# Tuning a minibinder against a Hemiselmis protein

Our target is the ribosomal protein/NADH dehydrogenase domain-containing protein from Hemiselmis.

Here is its sequence: MAWRAAMGPTIQELRILLNPSATQSTGVTSFINNQYTFIKALNPSMPFLVRESSDSSHAPVIYARYAFGEERSRDVSNMSEKEVTEAVKGLLADGTTLPGIGFLPIIDGSPKDII

And here is the 64-residue minibinder we start from: QPARLRRLSLRAAPAQAREVRADMEEFIRESGMSPAERADYRREVEEVLESGEPHTPVWRYEPQ

In silico complex, binder last:
């Protein structure tokens, strides 16, 4: 299964918070640089939001919002790009284990706010 | 202050585009999409690959 393409049916929004100048964000920065095109192209309707902060106290975090208001996150401080990739796969897996979220049917019927 | 999101990978290289399209078709085969949904999905993916400038909002948050 192309895991990057499978994100949109489960994840309603992907957000990444980072300080791009911090060494603790090197891996997540590499992840963005190398995976953003694939993820965004394969999930055109899934918002992929990158929020940069100059505040060094902000640890890099990836948030996934799912249906019905559910949200999970991963602190990706000091992770390699590979470890960040595994964290994102973990967020996808978390969504597939939530009741009623998995691969949401086209007729889920619940409109979601679009920011 | 500059605009945001340092132009995150706004254009796929040819090899990336081929991989995206292969992944797209594999997912379509597995997802159970209707023909109309497949057509819409393909169109959206191709628009991202062709635009080079997908809309990706970057919120600048700089605490005072």
């Amino acid at each position: 299964m192309a895991w990057r393409a499978a994100m949109g049916p489960t994840i309603q929004e992907l957000r990444i918070l980072l300080n791009p100048s911090a060494t603790q964000s090197t891996g997540v920065t590499s992840f963005i640089n190398n995976q953003y095109t694939f993820i965004k192209a394969l999930n055109p309707s899934m918002p992929f939001l990158v929020r940069e902060s100059s505040d060094s106290s902000h640890a890099p975090v990836i948030y996934a919002r799912y249906a019905f208001g559910e949200e999970r996150s991963r602190d990706v401080s000091n992770m390699s790009e590979k470890e960040v990739t595994e964290a994102v796969k973990g967020l996808l897996a978390d969504g597939t284990t939530l009741p009623g979220i998995g691969f949401l049917p086209i007729i889920d019927g619940s409109p979601k706010d679009i920011i | 202050q500059p605009a945001r999101l340092r132009r995150l990978s706004l254009r796929a290289a040819p090899a990336q585009a081929r991989e995206v399209r292969a992944d797209m078709e594999e997912f379509i085969r597995e997802s159970g999409m209707s023909p109309a949904e497949r057509a819409d999905y393909r169109r959206e993916v191709e628009e991202v690959l062709e635009s080079g400038e997908p809309h990706t909002p970057v919120w600048r948050y700089e605490p005072q």

Every structure and every change in binding that follows is a computed prediction, and none is a measurement.

## The helices and the C-terminal loop

We begin in the binder's first helix. When you put Asp23→Trp into the binder, predicted affinity for the target falls. The aspartate forms a salt bridge with target Arg4 and rests against target Leu42; with tryptophan, the binder can no longer be placed reliably. A bulky, neutral ring probably cannot stand in for that charge. The starting design remains our baseline, the best design so far.

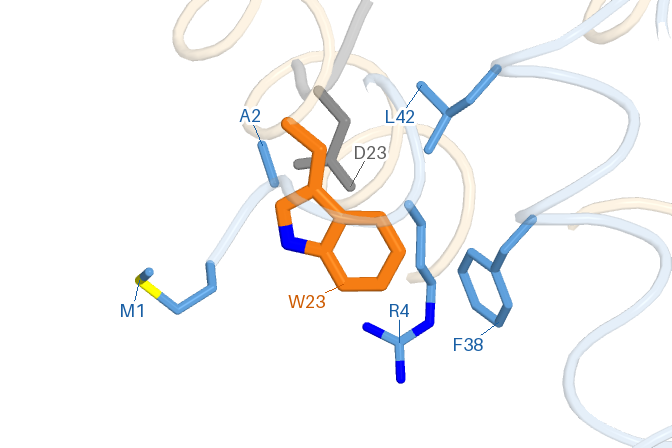
Asp23→Trp near target Arg4, Phe38 and Leu42, with the old side chain in gray, the new one in orange and target residues in blue. Here and below, any dashes link polar atoms that lie close in one sampled model; the description keeps to bonds found in a majority of the models.

Round two moves to the C-terminal loop. Carrying Val58→Ile, the binder is predicted to bind much like the baseline. Neither side chain keeps a steady hold on the target here, so the extra carbon apparently has little to do. We keep valine.

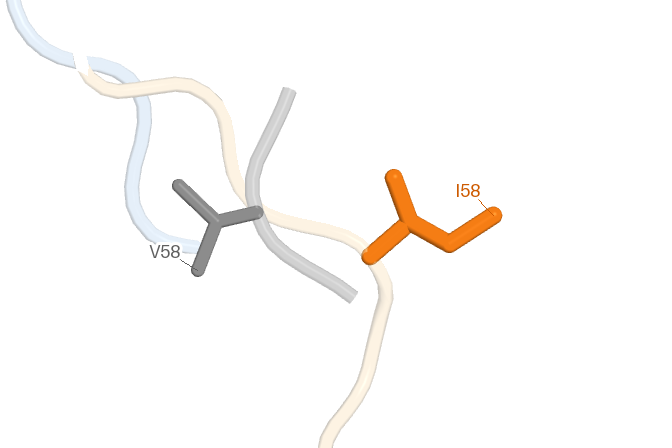
Val58→Ile, with the old binder laid onto the new pose and no target residue near enough to draw.

Once Val45→Tyr is introduced in the second helix, the modelled interaction weakens. Valine sits against target Ala41, while the tyrosine variant yields no trustworthy bound structure. Perhaps this spot has too little room for a ring. The baseline stands.

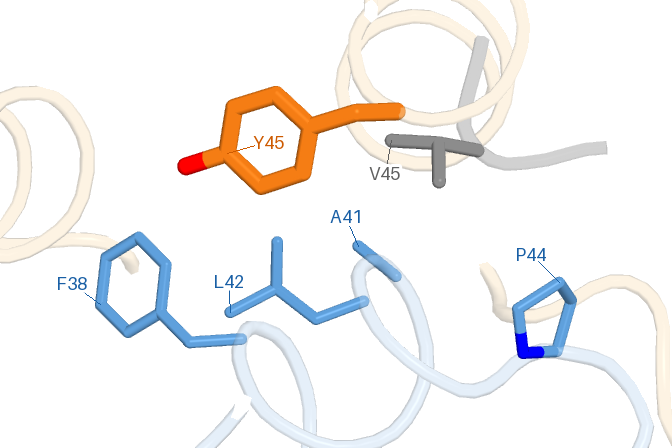
Val45→Tyr beside target Phe38, Ala41, Leu42 and Pro44.

In the same helix, Glu37→Ala, when placed in the baseline, favorably shifts predicted binding. Glutamate lies against target Ile106; alanine only grazes target Asp113, and the binder repositions. Removing a negative charge near a hydrophobic residue and an acidic one may be what helps. We carry Ala37 forward.

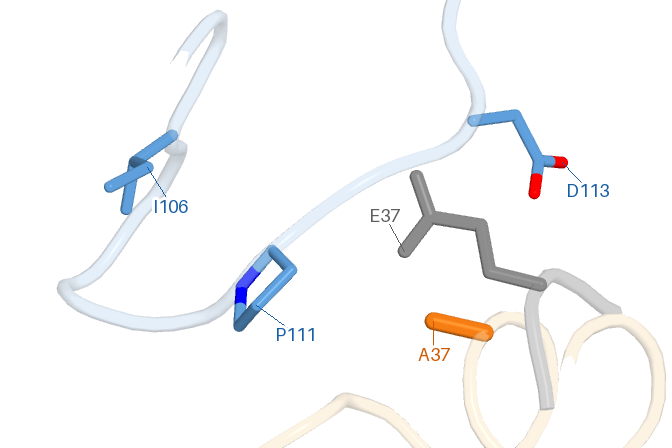
Glu37→Ala with target Ile106, Pro111 and Asp113.

## Around target Phe38 and Leu42

Round five combines the reversal Ala37→Glu with Tyr41→Phe and Val45→Ile, and the computed verdict is strongly detrimental. In the baseline, binder Tyr41 leans on target Leu42 and hydrogen-bonds to its backbone, while binder Ala37 and Val45 make only glancing contacts. The variant has no dependable placement. Phenylalanine lacks the hydroxyl for that bond, but we also undo a helpful mutation, so we cannot assign the blame. We keep none of the three.

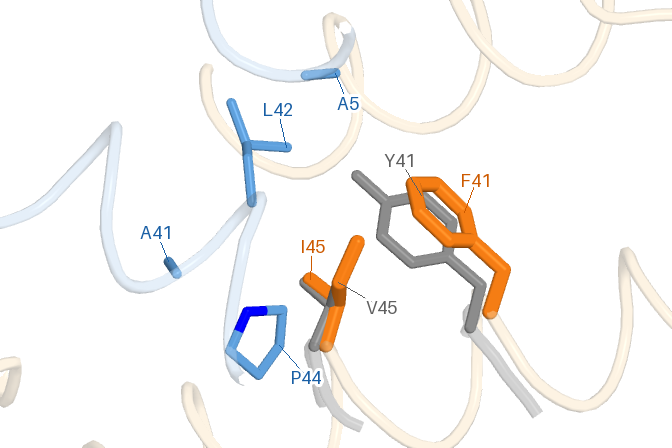
Val45→Ile and Tyr41→Phe among target Ala5, Ala41, Leu42 and Pro44.

Next we evaluate Gln16→Val, Tyr41→Phe and Trp59→Phe for their effect on binding, and the predicted call is unfavorable. Binder position 16 still meets target Phe38. As the pose moves, the ring at binder 59 trades target Leu49 for Val50 and Glu52. Binder Phe41 loses the hydrogen bond and hardly reaches target Leu42. The missing hydroxyl is again a suspect, though not an isolated one, and the baseline stays.

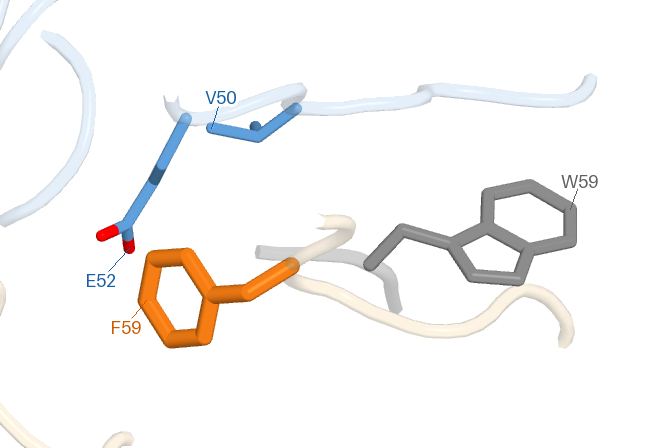
Trp59→Phe near target Val50 and Glu52, with the old binder laid onto the new pose.

When you put Glu19→Arg into the first helix, predicted affinity roughly holds. Arginine keeps the contact with target Phe38 but gives up the salt bridge to target Arg4. Binder Asp23 loses its bridge too, and binder Gln16 and Trp59 lose packing. The contacts don't explain why this costs so little. We stay with Glu19.

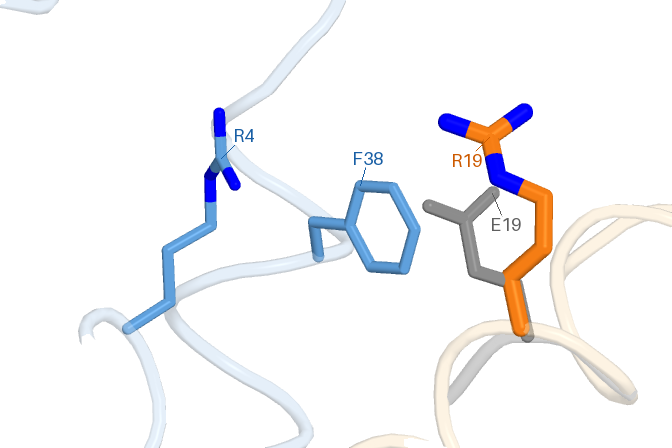
Glu19→Arg beside target Arg4 and Phe38.

Round eight returns to the second helix. Carrying Tyr41→Ile, the binder is expected to bind far worse than the baseline. Isoleucine has neither the ring that rests on target Leu42 nor the hydroxyl that reaches its backbone, and no convincing complex emerges. This mutation comes alone, so it is direct evidence for keeping Tyr41, probably for both its reach and its hydrogen bond.

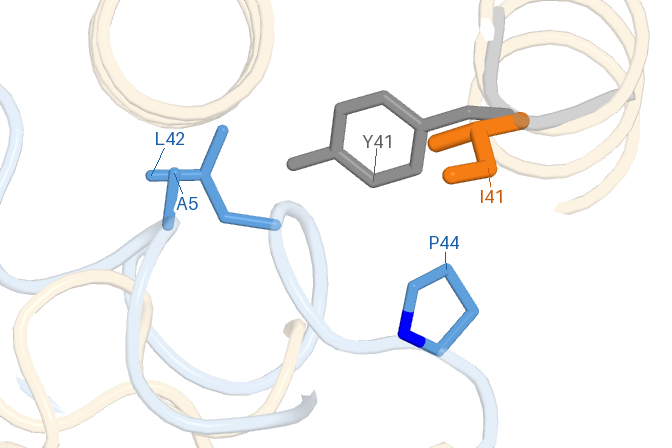
Tyr41→Ile near target Ala5, Leu42 and Pro44, with the variant laid onto the earlier design's pose.

## The target's N-terminus and the surface around Pro44

Once Phe27→Met is introduced in the first helix, the predicted interaction weakens. Phenylalanine covers target Ala5, Ala6 and Phe103. Methionine keeps the alanines but loses Phe103, and the binder shifts. A broad, rigid ring plausibly covers this nonpolar patch better than a flexible chain does, and we retain Phe27.

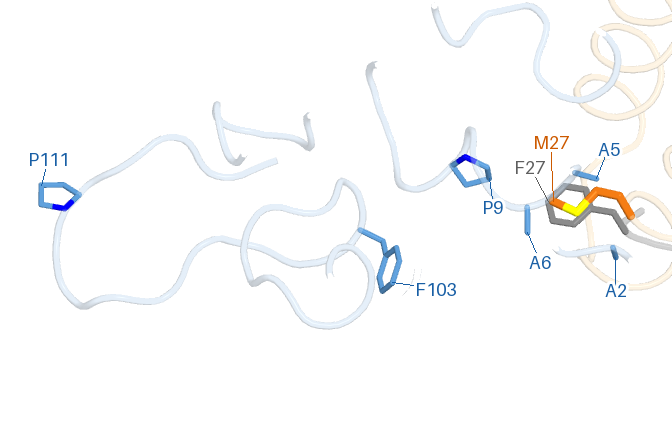
Phe27→Met with target Ala2, Ala5, Ala6 and Phe103.

In round ten, Pro2→Glu, Gln16→Arg and Val45→Ile, placed together in the baseline, unfavorably shift modelled binding. In the altered pose, binder position 2 loses its faint touch on target Ser21, and position 16 stays on target Phe38. Binder Ile45 actually sits more firmly on target Leu42 and Pro44 than valine does. Closer local packing evidently doesn't guarantee a better design, and we drop the set.

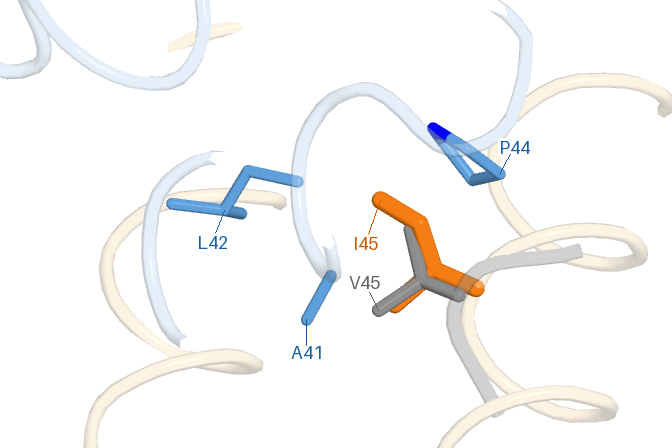
Val45→Ile against target Ala41, Leu42 and Pro44.

Now we take Asp23→Arg, Tyr61→Thr and Pro63→Asp; the computed verdict is detrimental. Binder Arg23 touches target Met1 and Leu42, but the bridges from binder positions 19 and 23 to target Arg4 disappear, as you might expect with like charges nearby. Binder position 61 loses its packing on target Arg51 and its backbone bond to target Glu52, and binder Asp63 only skims Arg51. The binder moves and gains contacts elsewhere, but either loss could outweigh them. The baseline is unchanged.

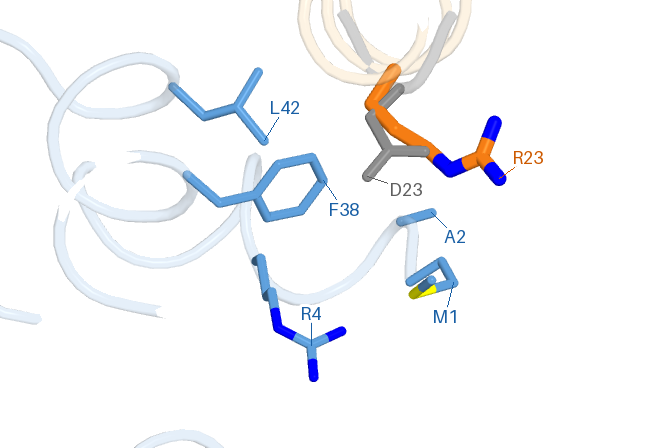
Asp23→Arg near target Met1, Ala2, Arg4 and Leu42.

We evaluate Glu26→Asp, Ser31→Pro and Asp40→Asn together, and the call on predicted binding is unfavorable. Binder Glu26 lies along target Met1 and Ala2 and hydrogen-bonds to the Met1 backbone; in the shifted pose, the shorter aspartate just brushes Ala2. Neither binder Pro31 nor Asn40 holds the target, though proline could disturb the first helix. Lost reach and helix strain are both plausible, and we discard all three mutations.

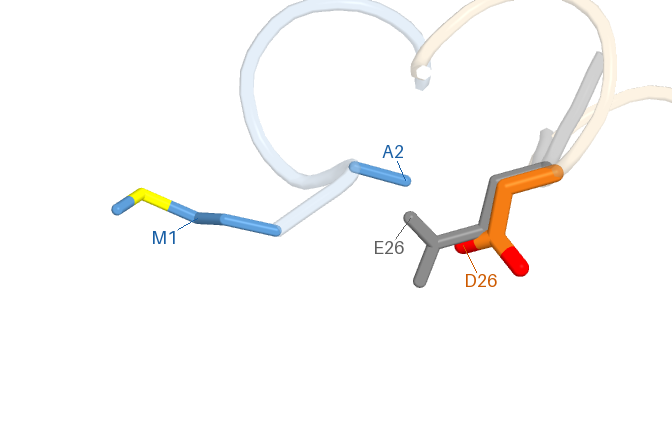
Glu26→Asp beside target Met1 and Ala2.

When you put Asp23→Glu, Asp40→Ala and Thr56→Asn into the binder, predicted affinity rises. Binder Glu23 preserves the salt bridge to target Arg4 and adds hydrogen bonds to the backbone of target Arg4 and Ala5. The first turn of a helix exposes backbone NH groups, and the longer acid seems able to reach them. Binder Asn56 adds a backbone bond to target Lys40, binder Phe27 picks up target Ala2, and binder Ala40 has no lasting contact. The credit belongs to the set, which becomes our baseline.

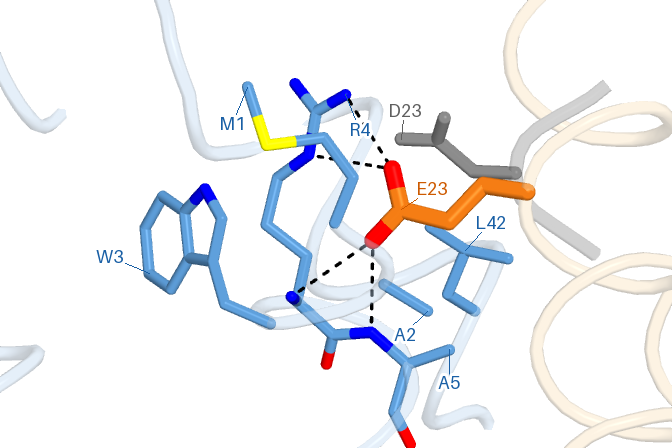
Asp23→Glu with target Ala2, Trp3, Arg4, Ala5 and Leu42.

## The binder's loops and first helix

In round fourteen, Val58→Ser, placed in this baseline, favorably shifts computed binding. By now the binder's valine rests on target Tyr36 and Phe48. Serine keeps those contacts and hydrogen-bonds to target Lys40 and the Phe48 backbone. As the pose adjusts, binder Trp59 pairs its backbone with target Phe48, and binder Glu44 bonds to target Ser45. A small hydroxyl probably offers what valine and isoleucine cannot, though the isoleucine result comes from an earlier baseline. We carry Ser58 forward.

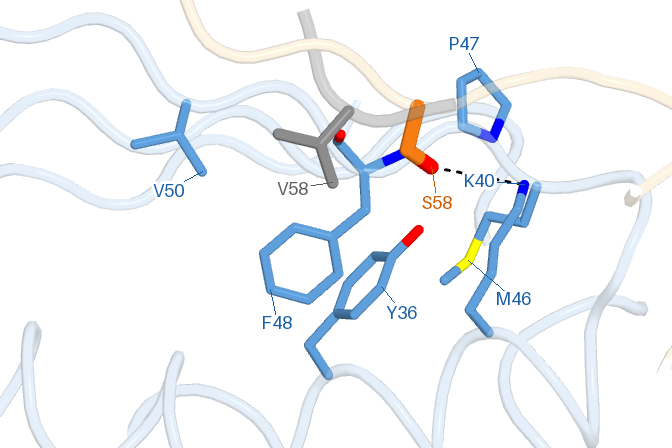
Val58→Ser among target Tyr36, Lys40, Pro47 and Phe48.

Once Leu8→Pro, Phe27→Tyr and Arg60→Ser are introduced, the modelled interaction weakens. Binder Pro8 meets target Asn33 and Tyr36 but lacks leucine's backbone bond to Tyr36. Binder Tyr27 keeps the target's alanines and loses target Lys112. Binder Arg60 packs against target Val50 and forms a salt bridge with target Glu52, both of which serine scarcely reaches. The binder moves, its N-terminal loop gaining contacts while others lapse, and we keep the baseline.

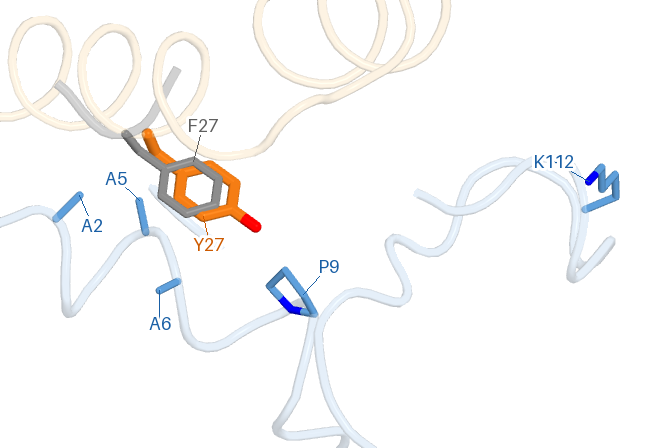
Phe27→Tyr near target Ala2, Ala5, Ala6 and Lys112.

Arg60→Ser, placed alone in the baseline, unfavorably shifts predicted binding. Serine keeps no stable contact, so the bridge to target Glu52 is gone. The pose changes, and hydrogen bonds from binder Leu8 to target Tyr36 and from binder Ser58 to target Lys40 go too. Arginine seems to help position this loop, and its loss could account for the previous round's result. Arg60 stays.

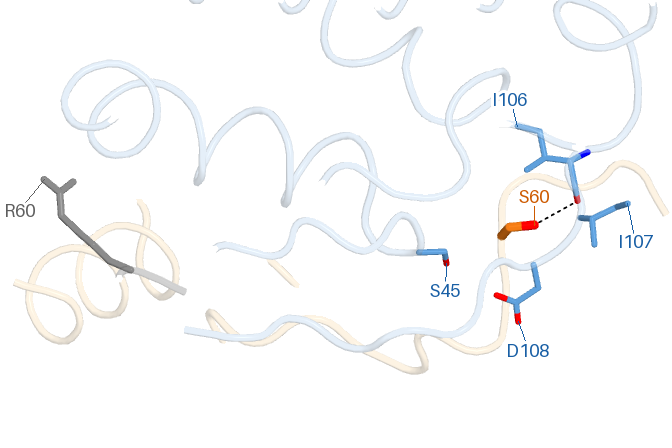
Arg60→Ser with target Ser45, Ile106, Ile107 and Asp108, the old binder laid onto the new pose.

We turn to Gln16→Met, Glu23→Met and Phe27→Met, and the computed verdict is strongly detrimental. All three methionines find target surface to lie on. But binder Met23 makes neither the salt bridge nor the backbone bonds at the target's N-terminus, binder Met27 covers less than the ring does, and binder Glu19 loses its bridge to target Arg4. Nonpolar contact seems a poor substitute for that polar network, although Phe27→Met probably contributes too. We leave the set behind.

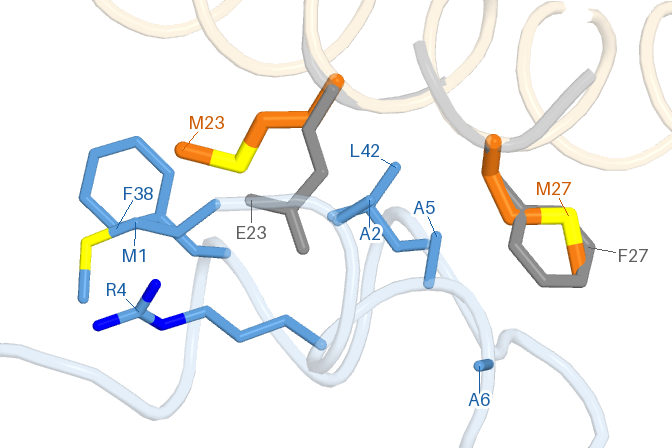
Glu23→Met and Phe27→Met near target Ala2, Arg4, Ala5, Ala6 and Leu42.

Next we evaluate Leu8→Pro, Ile28→Val and His55→Ala, and the call on predicted binding is favorable. Binder Pro8 gives up the backbone bond to target Tyr36 but nestles against that residue and target Ile32. Binder Ala55 packs against target Pro44 and bonds to it backbone to backbone, where histidine only grazes. Binder position 28 stays out of steady contact. In the new pose, binder Leu5 gains target Leu18, Pro20 and Glu52, while binder Leu10 and Asn56 shed some contacts. We cannot separate the contributions, and all three mutations enter the baseline.

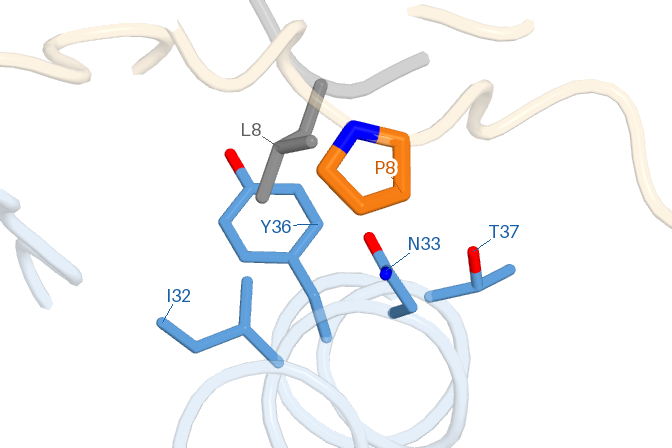
Leu8→Pro near target Ile32, Asn33, Tyr36 and Thr37, with the old binder laid onto the new pose.

When you put Asn56→Thr, Trp59→Tyr and Tyr61→Gly into the binder, predicted affinity falls sharply. In the baseline, binder Trp59 covers target Ile32, Tyr36 and Val50, binder Tyr61 covers target Arg15 and Leu49 through Arg51, and both pair with the Val50 backbone. Afterward, binder Tyr59 makes only marginal contact and Gly61 lets go. Binder Thr56 lacks the bond to target Lys40, and binder Leu5 loses its recent gains as the pose moves. The large rings probably hold the loop against the target's strand, though no mutation is isolated. We keep the baseline.

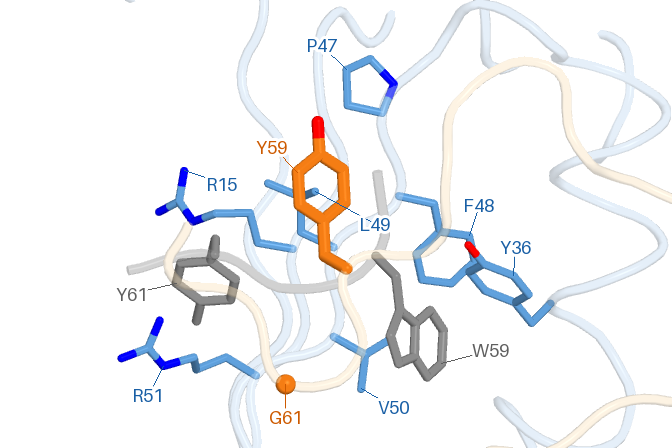
Trp59→Tyr and Tyr61→Gly with target Arg15, Tyr36, Leu49, Val50 and Arg51.

## The whole interface

The best design overall comes from round eighteen. It carries Leu8→Pro, Asp23→Glu, Ile28→Val, Glu37→Ala, Asp40→Ala, His55→Ala, Thr56→Asn and Val58→Ser. Its interface is modelled with confidence, and it is predicted to bind far better than the start.

Here is its sequence: QPARLRRPSLRAAPAQAREVRAEMEEFVRESGMSPAARAAYRREVEEVLESGEPANPSWRYEPQ

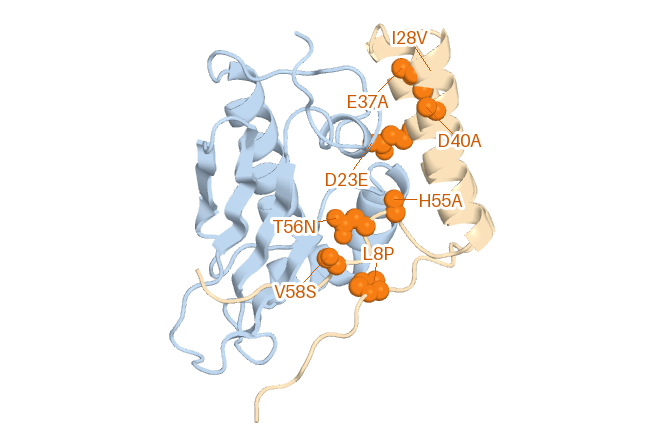
The whole final complex, with the target in pale blue, the binder in pale orange and side chains that differ from the start as orange spheres.

So what does this target want? At its N-terminus, the predictions favor long acidic side chains at binder positions 23 and 26, with Glu23 reaching both target Arg4 and the nearby backbone, and phenylalanine at binder 27 over the target's alanines. Around target Ala41 and Leu42, they favor tyrosine at binder 41 and a compact valine at 45. Toward target Ile106, they prefer alanine to glutamate at binder 37.

Along the target's strand and the loop leading into it, they favor large aromatics at binder 59 and 61, arginine at 60 opposite target Glu52, and small residues at binder 55 and 58. Ser58 helps on its own, although it is not among the final pose's steady contacts. The support for binder Glu23, Glu26, Ala55, Trp59 and Tyr61 comes from grouped mutations, so hold it more loosely.

Finally, the predictions argue against replacing the acid at binder 23, putting a large ring at 45, removing the charge at 60, or stripping the rings from 27, 41 and 61. They tend to favor designs that combine packing with hydrogen bonds to the target's exposed backbone.